# Designing a Minibinder for a Greasy Helix Edged with Charge

A small helical protein must cover a surface that asks for two things at once. One part is an apolar stripe, which rewards close-fitting, water-shy side chains. Around it lie acids, a base and polar groups, which reward a matching partner and punish a wrong one. Which side chain belongs where?

The target is a DUF6998 domain-containing protein from Pseudomonadota, and the binder is a minibinder of 72 residues. Every pose and every outcome below is computed by a structure prediction model judging the interface; no experiment confirms any of them.

Target sequence: MALSQVQIIQSLAEALSWFEKELNWGVPQAELRHLSGRIGELYAAMITRGQMALAVNQHGYDVVSADGERISVKTITTSSHVSFNLETFDQVDRVIILRLVVEENEVSIEELLDCKSADARTE

Starting binder sequence: QEISAEEVERLLDAFAELAERVSGERFRTFDYRILFSAYELLSDPRALELLSESQREWVREGVDRILEYLSR

This is the structural model for those sequences.
Amino acid sequence: MALSQVQIIQSLAEALSWFEKELNWGVPQAELRHLSGRIGELYAAMITRGQMALAVNQHGYDVVSADGERISVKTITTSSHVSFNLETFDQVDRVIILRLVVEENEVSIEELLDCKSADARTE
Amino acid sequence: QEISAEEVERLLDAFAELAERVSGERFRTFDYRILFSAYELLSDPRALELLSESQREWVREGVDRILEYLSR
């Protein structure tokens, strides 16, 4: 399903608000990994003027940019490492790694990496 | 349901503040809500009628600048 840019930004704002609500209820950040992943995907779609990947169980990438780049999005909160599935990484053109920064239950997004998949592979 | 001229003015003020911070700080949840509202102004025919042509251009340029900053 294709979303307009307005709908992507709306969804991002709503997901962030939900994340903060869960934190205010005392839910640990680690238990919100599904939501943080969705936030990262929406953010990447916003900044690349792109779309969420359409198919359930899409292999290797999460977002397609306006230029057609297949983007793998990894979103962390407290972890210091990110892993990629080598079986599907050949289907990825670009990697974006984001961190949700939480200070006093207020959330912001920090971009840790945005590069071609070939460059991400050398690390 | 209906956006008023007063609401547009407040939004433009909030948007101006956001645009001034674009180079210095990470965006918080509230900042993304402001960005969404600015986009909505450009998409809503009734809201567009409350903006002058220069205001429409200013908002459009500001949104583009913010997104370019975020995307690096």

On the target, V6, I9, L12, A13 and L16 supply the apolar stripe of a helix, with Q5, Q10, E14, S17 and E20 among them. Y43, M46 and R49 lie nearby, as does an acidic stretch containing E103, E106 and E110.

## R28K and S43E

The binder's R28 sits in a loop and S43 in helix 2. The parent sequence has no pose the model trusts, so their original contacts are unknown. R28 becomes lysine and S43 becomes glutamate. After both changes, is the binder predicted to attach to the target better than before?

Yes, it is predicted to attach better. A confident pose now appears: K28 forms a salt bridge with the target's E103 and packs on S108, while E43 packs on V6. Lysine's positive charge plausibly suits this acidic edge, but arginine carries the same charge, so charge alone cannot explain the gain, nor can the two changes be separated. Both are carried forward.

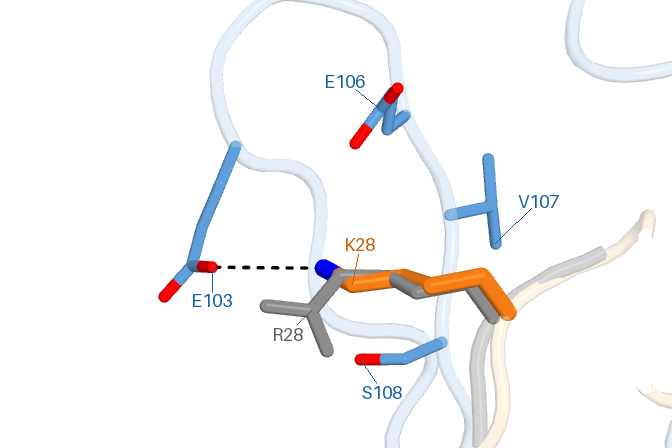
Close-up of R28K, with the old side chain gray, the new one orange, and the target's E103, E106, V107 and S108 blue. These views use one predicted model apiece and draw its polar contacts as dashes; some don't hold up in repeat predictions, and the text doesn't count them.

## R33F

In helix 2, the binder's R33 hydrogen-bonds to the target's S17. R33F swaps a long, charged side chain for an apolar ring. Gain, loss or no change in predicted binding?

Gain. F33 packs on A13, E14 and S17, although the neighboring Y32 gives up its packing on I109. An uncharged side chain probably sits more comfortably against A13 than arginine does. F33 joins the parent sequence.

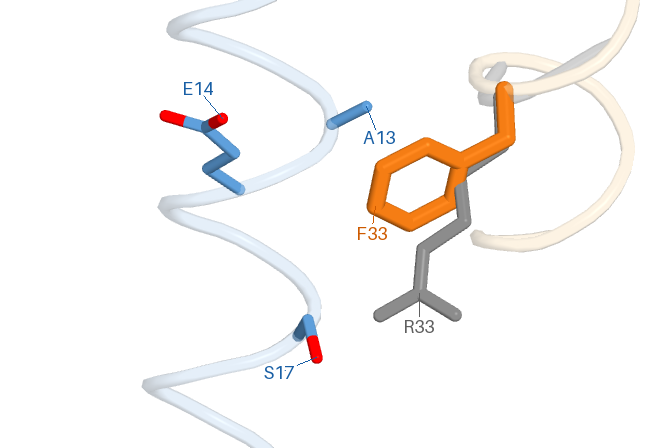
Close-up of R33F beside the target's A13, E14 and S17.

## F36G and R56K

The binder's F36, in helix 2, packs on the target's V6, I9 and Q10. R56, in helix 4, has no steady target contact. The mutant replaces the ring with glycine and the arginine with lysine. Is it predicted to bind less or more avidly than the parent sequence?

Equally avidly, or close to it, by prediction. G36 only grazes the residues F36 covered, and K56 still touches nothing steadily. Elsewhere, E40 gains packing on V6 and a hydrogen bond to Q10, while S71 loses its packing on I47. E40's new contacts perhaps offset the missing ring. The parent sequence stays as it was, with F36 and R56.

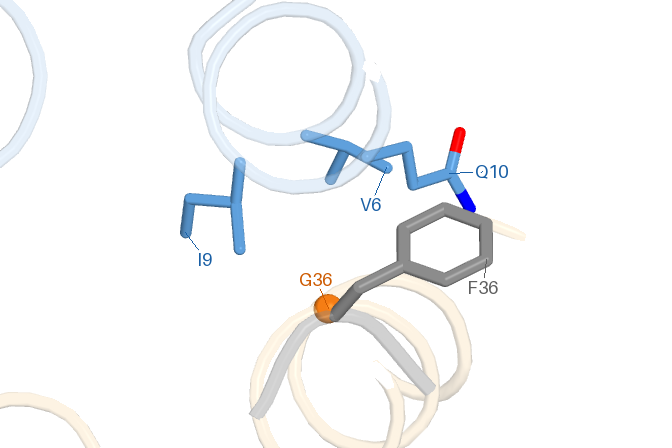
Close-up of F36G beside the target's V6, I9 and Q10.

## K28L, F36R and V63Y

Three binder residues change together. K28 holds the salt bridge with the target's E103, F36 packs on V6, I9 and Q10, and V63 in helix 4 has no steady contact. We need a binder at least as good as the parent sequence. Is this mutant expected to clear that bar?

No, it is predicted to fall far short. The model no longer offers a trustworthy pose, so there are no new contacts to read. One likely contributor is F36R, which places a charge where an apolar ring had covered V6 and I9, but the three changes cannot be told apart. None is kept.

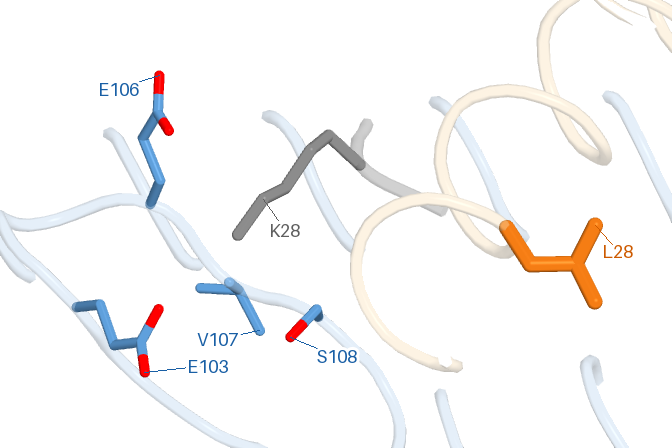
Close-up of K28L, the mutant laid onto the earlier design's pose, with the target's E103, E106, V107 and S108.

## F27H and F33L

The binder's F27, in the loop before helix 2, lightly brushes the target's V107, S108 and I109. F33 packs on A13, E14 and S17. Suppose the first becomes histidine and the second leucine: does the model expect the binder to attach better than before?

No, it is predicted to attach much less well. Again no reliable pose emerges. Histidine is more polar than phenylalanine, which may count against it beside V107 and I109, yet nothing here isolates it from F33L. The parent sequence keeps both phenylalanines.

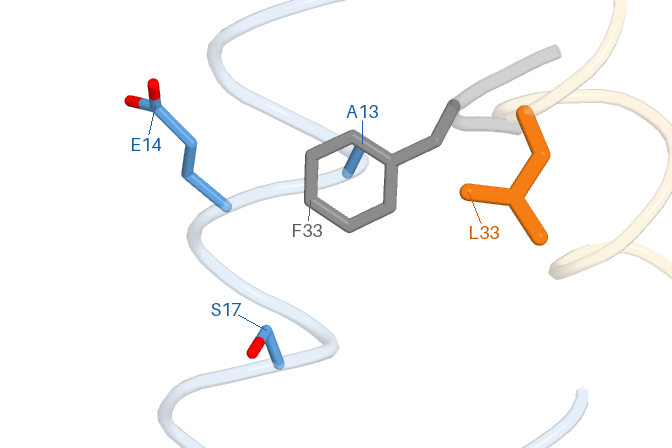
Close-up of F33L, the mutant laid onto the earlier design's pose, with the target's A13, E14 and S17.

## F36G, Y39D and E40A

All three residues lie in the binder's helix 2. F36 packs on the target's V6, I9 and Q10, Y39 packs on Q5, V6 and I9, and E40 just grazes V6. They become glycine, aspartate and alanine. Gain, loss or no change in predicted binding?

A large gain. G36 makes only light contact, D39 hydrogen-bonds to Q5 and packs on V6, and A40 now packs on V6. In helix 4, the backbone of D64 also hydrogen-bonds to R49. Small side chains may suit this stretch better than bulky ones. F36G brought no clear gain alongside R56K, so Y39D, E40A or the combination probably matters here. All three changes are adopted.

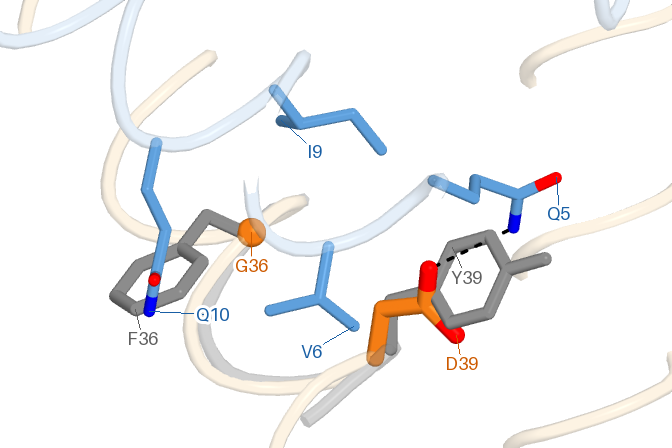
Close-up of Y39D and F36G beside the target's Q5, V6, I9 and Q10.

## Q1S and G24T

The binder's Q1, at the start of the chain, and G24, in a loop, have no steady contact with the target. One becomes serine, the other threonine. Is the mutant predicted to bind less or more avidly than the parent sequence?

More avidly, the model predicts. Yet S1 and T24 make no steady contact either, so the interface does not explain the improvement. Both changes pass into the parent sequence.

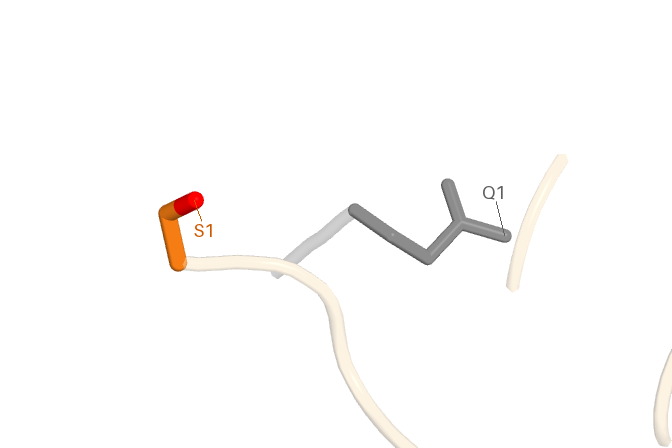
Close-up of Q1S, the old binder laid onto the new pose, with no target residue close enough to be drawn.

## D39Y

The binder's D39 hydrogen-bonds to the target's Q5 and packs on V6. D39Y restores the starting tyrosine, now beside G36 and A40. We need a binder at least as good as the parent sequence. Is this one expected to clear that bar?

No, it is predicted to fall short. Y39 packs on Q5, V6 and I9, so it covers more of the surface but loses the hydrogen bond. With only one change made, the difference belongs to this position, and the polar pairing with Q5 probably outweighs the extra packing. D39 remains.

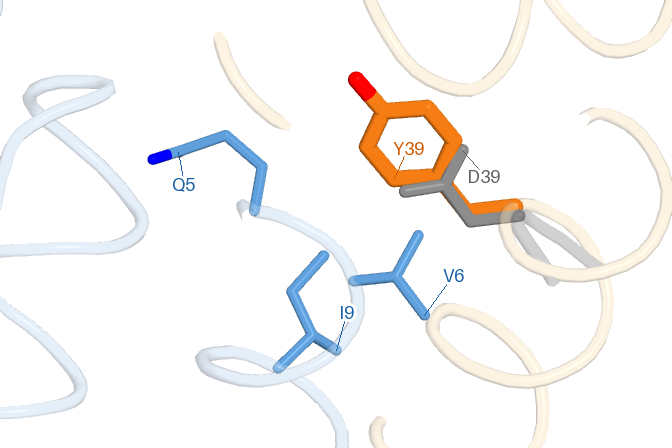
Close-up of D39Y beside the target's Q5, V6 and I9.

## F27L, F30Q and L51M

The binder's F27 makes slight contact with the target's V107, S108 and I109. F30, in helix 2, and L51, in a loop, have no steady contact. They become leucine, glutamine and methionine. Is the binder predicted to attach better than before?

Yes, better, according to the model. L27 grazes only S108, and Q30 and M51 still lack steady contacts. The interface therefore gives no reason for the gain, and the three changes remain tangled. All are carried forward.

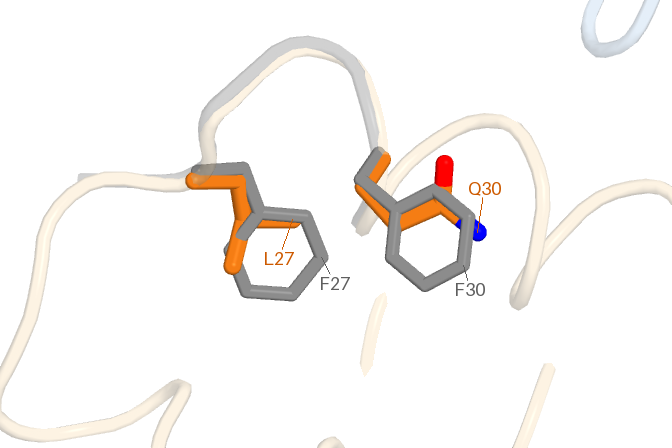
Close-up of F27L and F30Q, with no target residue close enough to be drawn.

## R26L

The binder's R26, a loop residue, packs on the target's S108. Leucine removes its charge. Gain, loss or no change in predicted binding?

No clear change. L26 packs on S108 and also on E110, while nearby K28 loses the salt bridge it now makes with E106. The added packing may roughly balance the lost charge pair. R26 stays in the parent sequence.

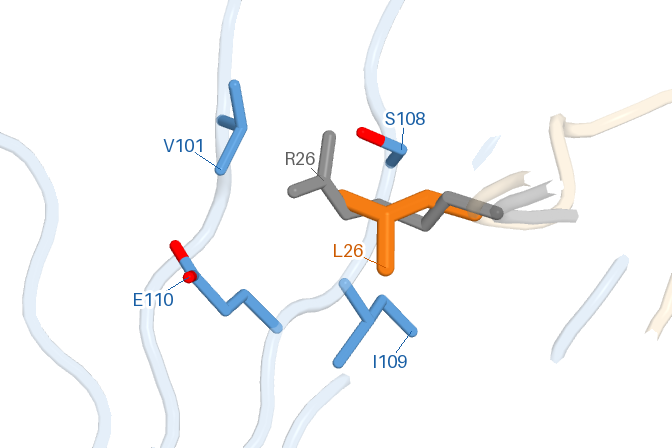
Close-up of R26L beside the target's V101, S108, I109 and E110.

## F33V

The binder's F33 packs on the target's A13, E14 and S17. Valine is apolar too, but much smaller. Is the mutant predicted to bind less or more avidly than the parent sequence?

About equally avidly, by prediction. V33 merely grazes A13, and A40 loses its packing on V6. Fewer contacts bring no clear penalty, which the contacts themselves cannot explain. The parent sequence retains F33.

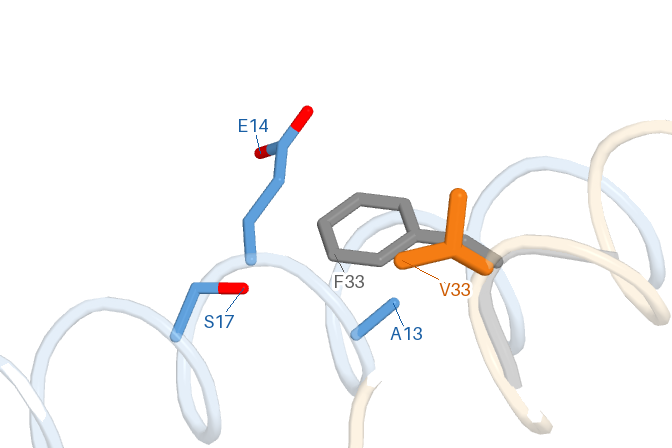
Close-up of F33V beside the target's A13, E14 and S17.

## K28R, T29I and L67G

The binder's K28 pairs with the target's E106 and packs on S108. T29, in helix 2, packs on L16 and S17 and hydrogen-bonds to E20. L67, in helix 4, packs on M46 and R49. We need a binder at least as good as the parent sequence. Is this triple mutant expected to clear that bar?

No, it is predicted to fall far short, and no dependable pose remains. Glycine has no side chain with which to cover M46, a plausible part of the trouble, though the changes are not separated. All three are dropped.

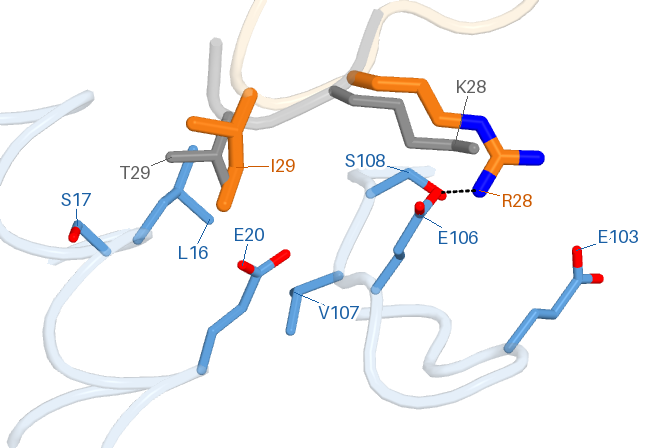
Close-up of T29I and K28R beside the target's L16, S17, E20, E103, E106, V107 and S108.

## F33P, L35W and L67Q

The binder's F33 packs on the target's A13, E14 and S17, its helix 2 neighbor L35 packs on I9, and L67 packs on M46 and R49. They become proline, tryptophan and glutamine. Does the model expect the binder to attach better than before?

No, much less well, and it finds no pose worth trusting. Proline tends to disrupt helices, so F33P is a reasonable suspect, but the other two changes may share the blame. The parent sequence is unchanged.

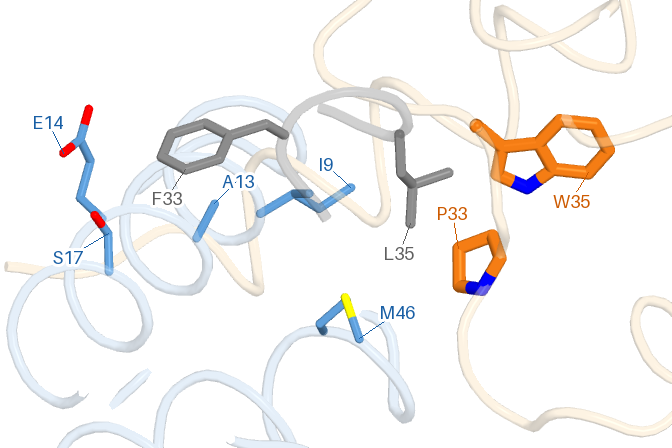
Close-up of F33P and L35W, the mutant laid onto the earlier design's pose, with the target's I9, A13, E14, S17 and M46.

## L27Q, T29E and D64S

The binder's L27 grazes the target's S108. T29 packs on L16 and S17 and hydrogen-bonds to E20, and D64 forms a salt bridge with R49. Glutamine, glutamate and serine replace them. Gain, loss or no change in predicted binding?

A large loss. Q27 lightly touches V107 and S108. E29 still packs on L16 and S17, but its negative charge lies close to that of E20. S64 hydrogen-bonds to R49 through both backbone and side chain, without the salt bridge. F33 loses its packing on E14 and S17, and E43 its packing on V6. Repulsion between E29 and E20 is a likely contributor, though not an isolated one. None of these changes is kept.

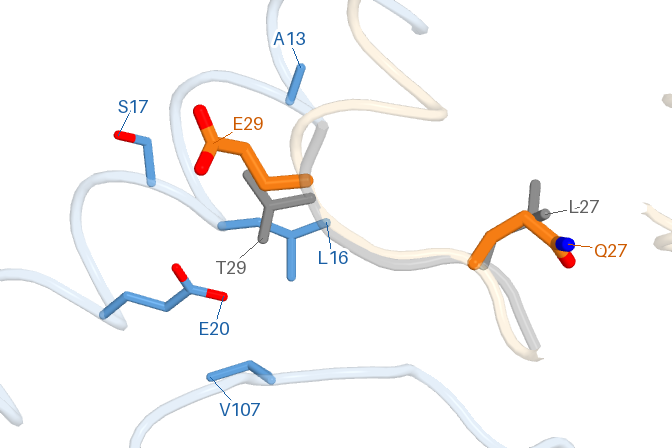
Close-up of T29E and L27Q beside the target's A13, L16, S17, E20 and V107.

## F33H and D64E

The binder's F33 packs on the target's A13, E14 and S17, and D64 forms a salt bridge with R49. Histidine keeps a ring but adds polarity; glutamate keeps the acid on a longer arm. Is the mutant predicted to bind less or more avidly than the parent sequence?

Equally avidly, or nearly so, in the prediction. H33 packs on A13 and E14, and its side chain hydrogen-bonds to S17 and to the backbone of A13. E64 keeps the salt bridge. R26 gains one with E110, T29 packs on E20 and Y32 on I109, while A40 loses V6. Keeping the negative charge opposite R49 may help hold the result steady. The parent sequence keeps F33 and D64.

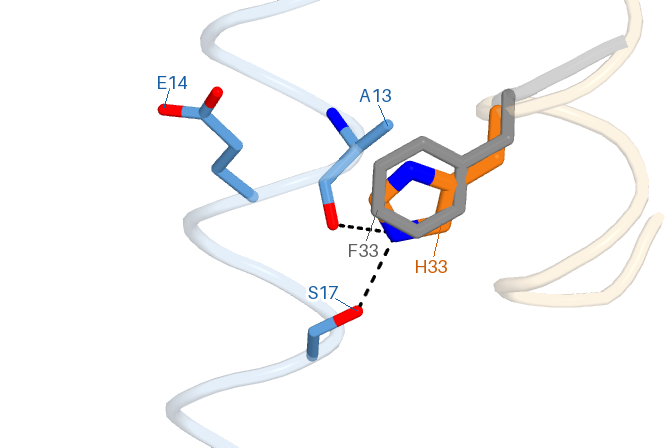
Close-up of F33H beside the target's A13, E14 and S17.

## Y32F, F33L and E43R

The binder's Y32 packs on the target's L12, A13, L16, Y43 and M46. F33 covers A13, E14 and S17, and E43 packs on V6. They become phenylalanine, leucine and arginine. We need a binder at least as good as the parent sequence. Is this mutant expected to clear that bar?

No, it is predicted to fall short. F32 keeps its predecessor's contacts and adds I109, L33 packs only on A13, and R43 still packs on V6. T29 gains packing on E20, while A40 loses V6. These contacts do not single out a cause, since F33V also trimmed contacts without a clear penalty. The changes are discarded.

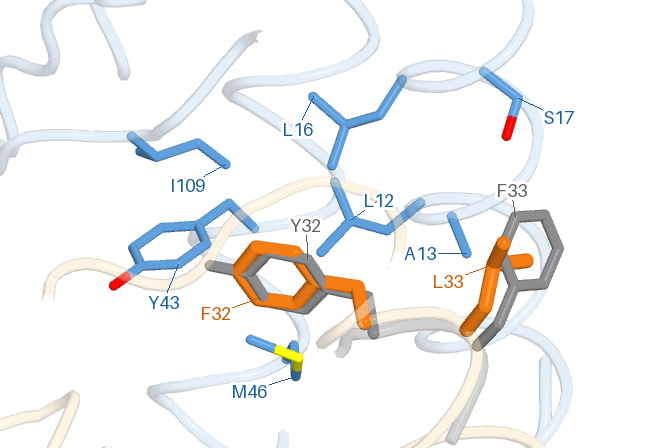
Close-up of Y32F and F33L beside the target's L12, A13, L16, S17, Y43, M46 and I109.

## The best design

The best predicted design is the mutant that gained F27L, F30Q and L51M, on top of the changes kept before it. It is predicted to be far better than the starting sequence, with a confident interface.

Best binder sequence: SEISAEEVERLLDAFAELAERVSTERLKTQDYFILGSADALLEDPRALELMSESQREWVREGVDRILEYLSR

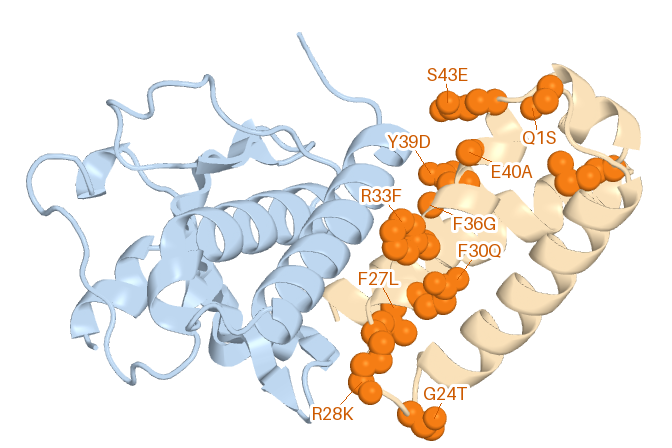
The whole complex, with the target pale blue, the binder pale orange, and side chains that differ from the start shown as orange spheres.

## What this target wants from a binder

The predictions favor a helix 2 that lays modest, mostly uncharged side chains along the target's apolar stripe. Y32 covers L12, A13, L16, Y43 and M46, L35 reaches I9, and A40 sits against V6. Position 33 favors phenylalanine over arginine but is forgiving: valine does about as well, as does histidine alongside D64E. Leucine there appears only in weaker combinations.

Position 39 gives the clearest lesson. In the later background, aspartate, small and able to hydrogen-bond with Q5, is favored over tyrosine. Position 36 seems not to need a large ring; glycine is accepted, while arginine appears only in a failed combination.

Around the rim, charge deserves attention. An acid at 64 suits R49, whether aspartate or, with F33H, glutamate. Lysine at 28 can pair with E103 or E106, though its own worth is never isolated. Threonine at 29 suits L16, S17 and E20, and an acid there risks repulsion. Leucine at 67 covers M46 and R49; glycine and glutamine there occur only in groups that fare far worse.

The predictions also advise against proline within helix 2, with the caution that it was tried only in company. Finally, some predicted gains come from changes with little or no contact with the target, so the interface is not the whole story.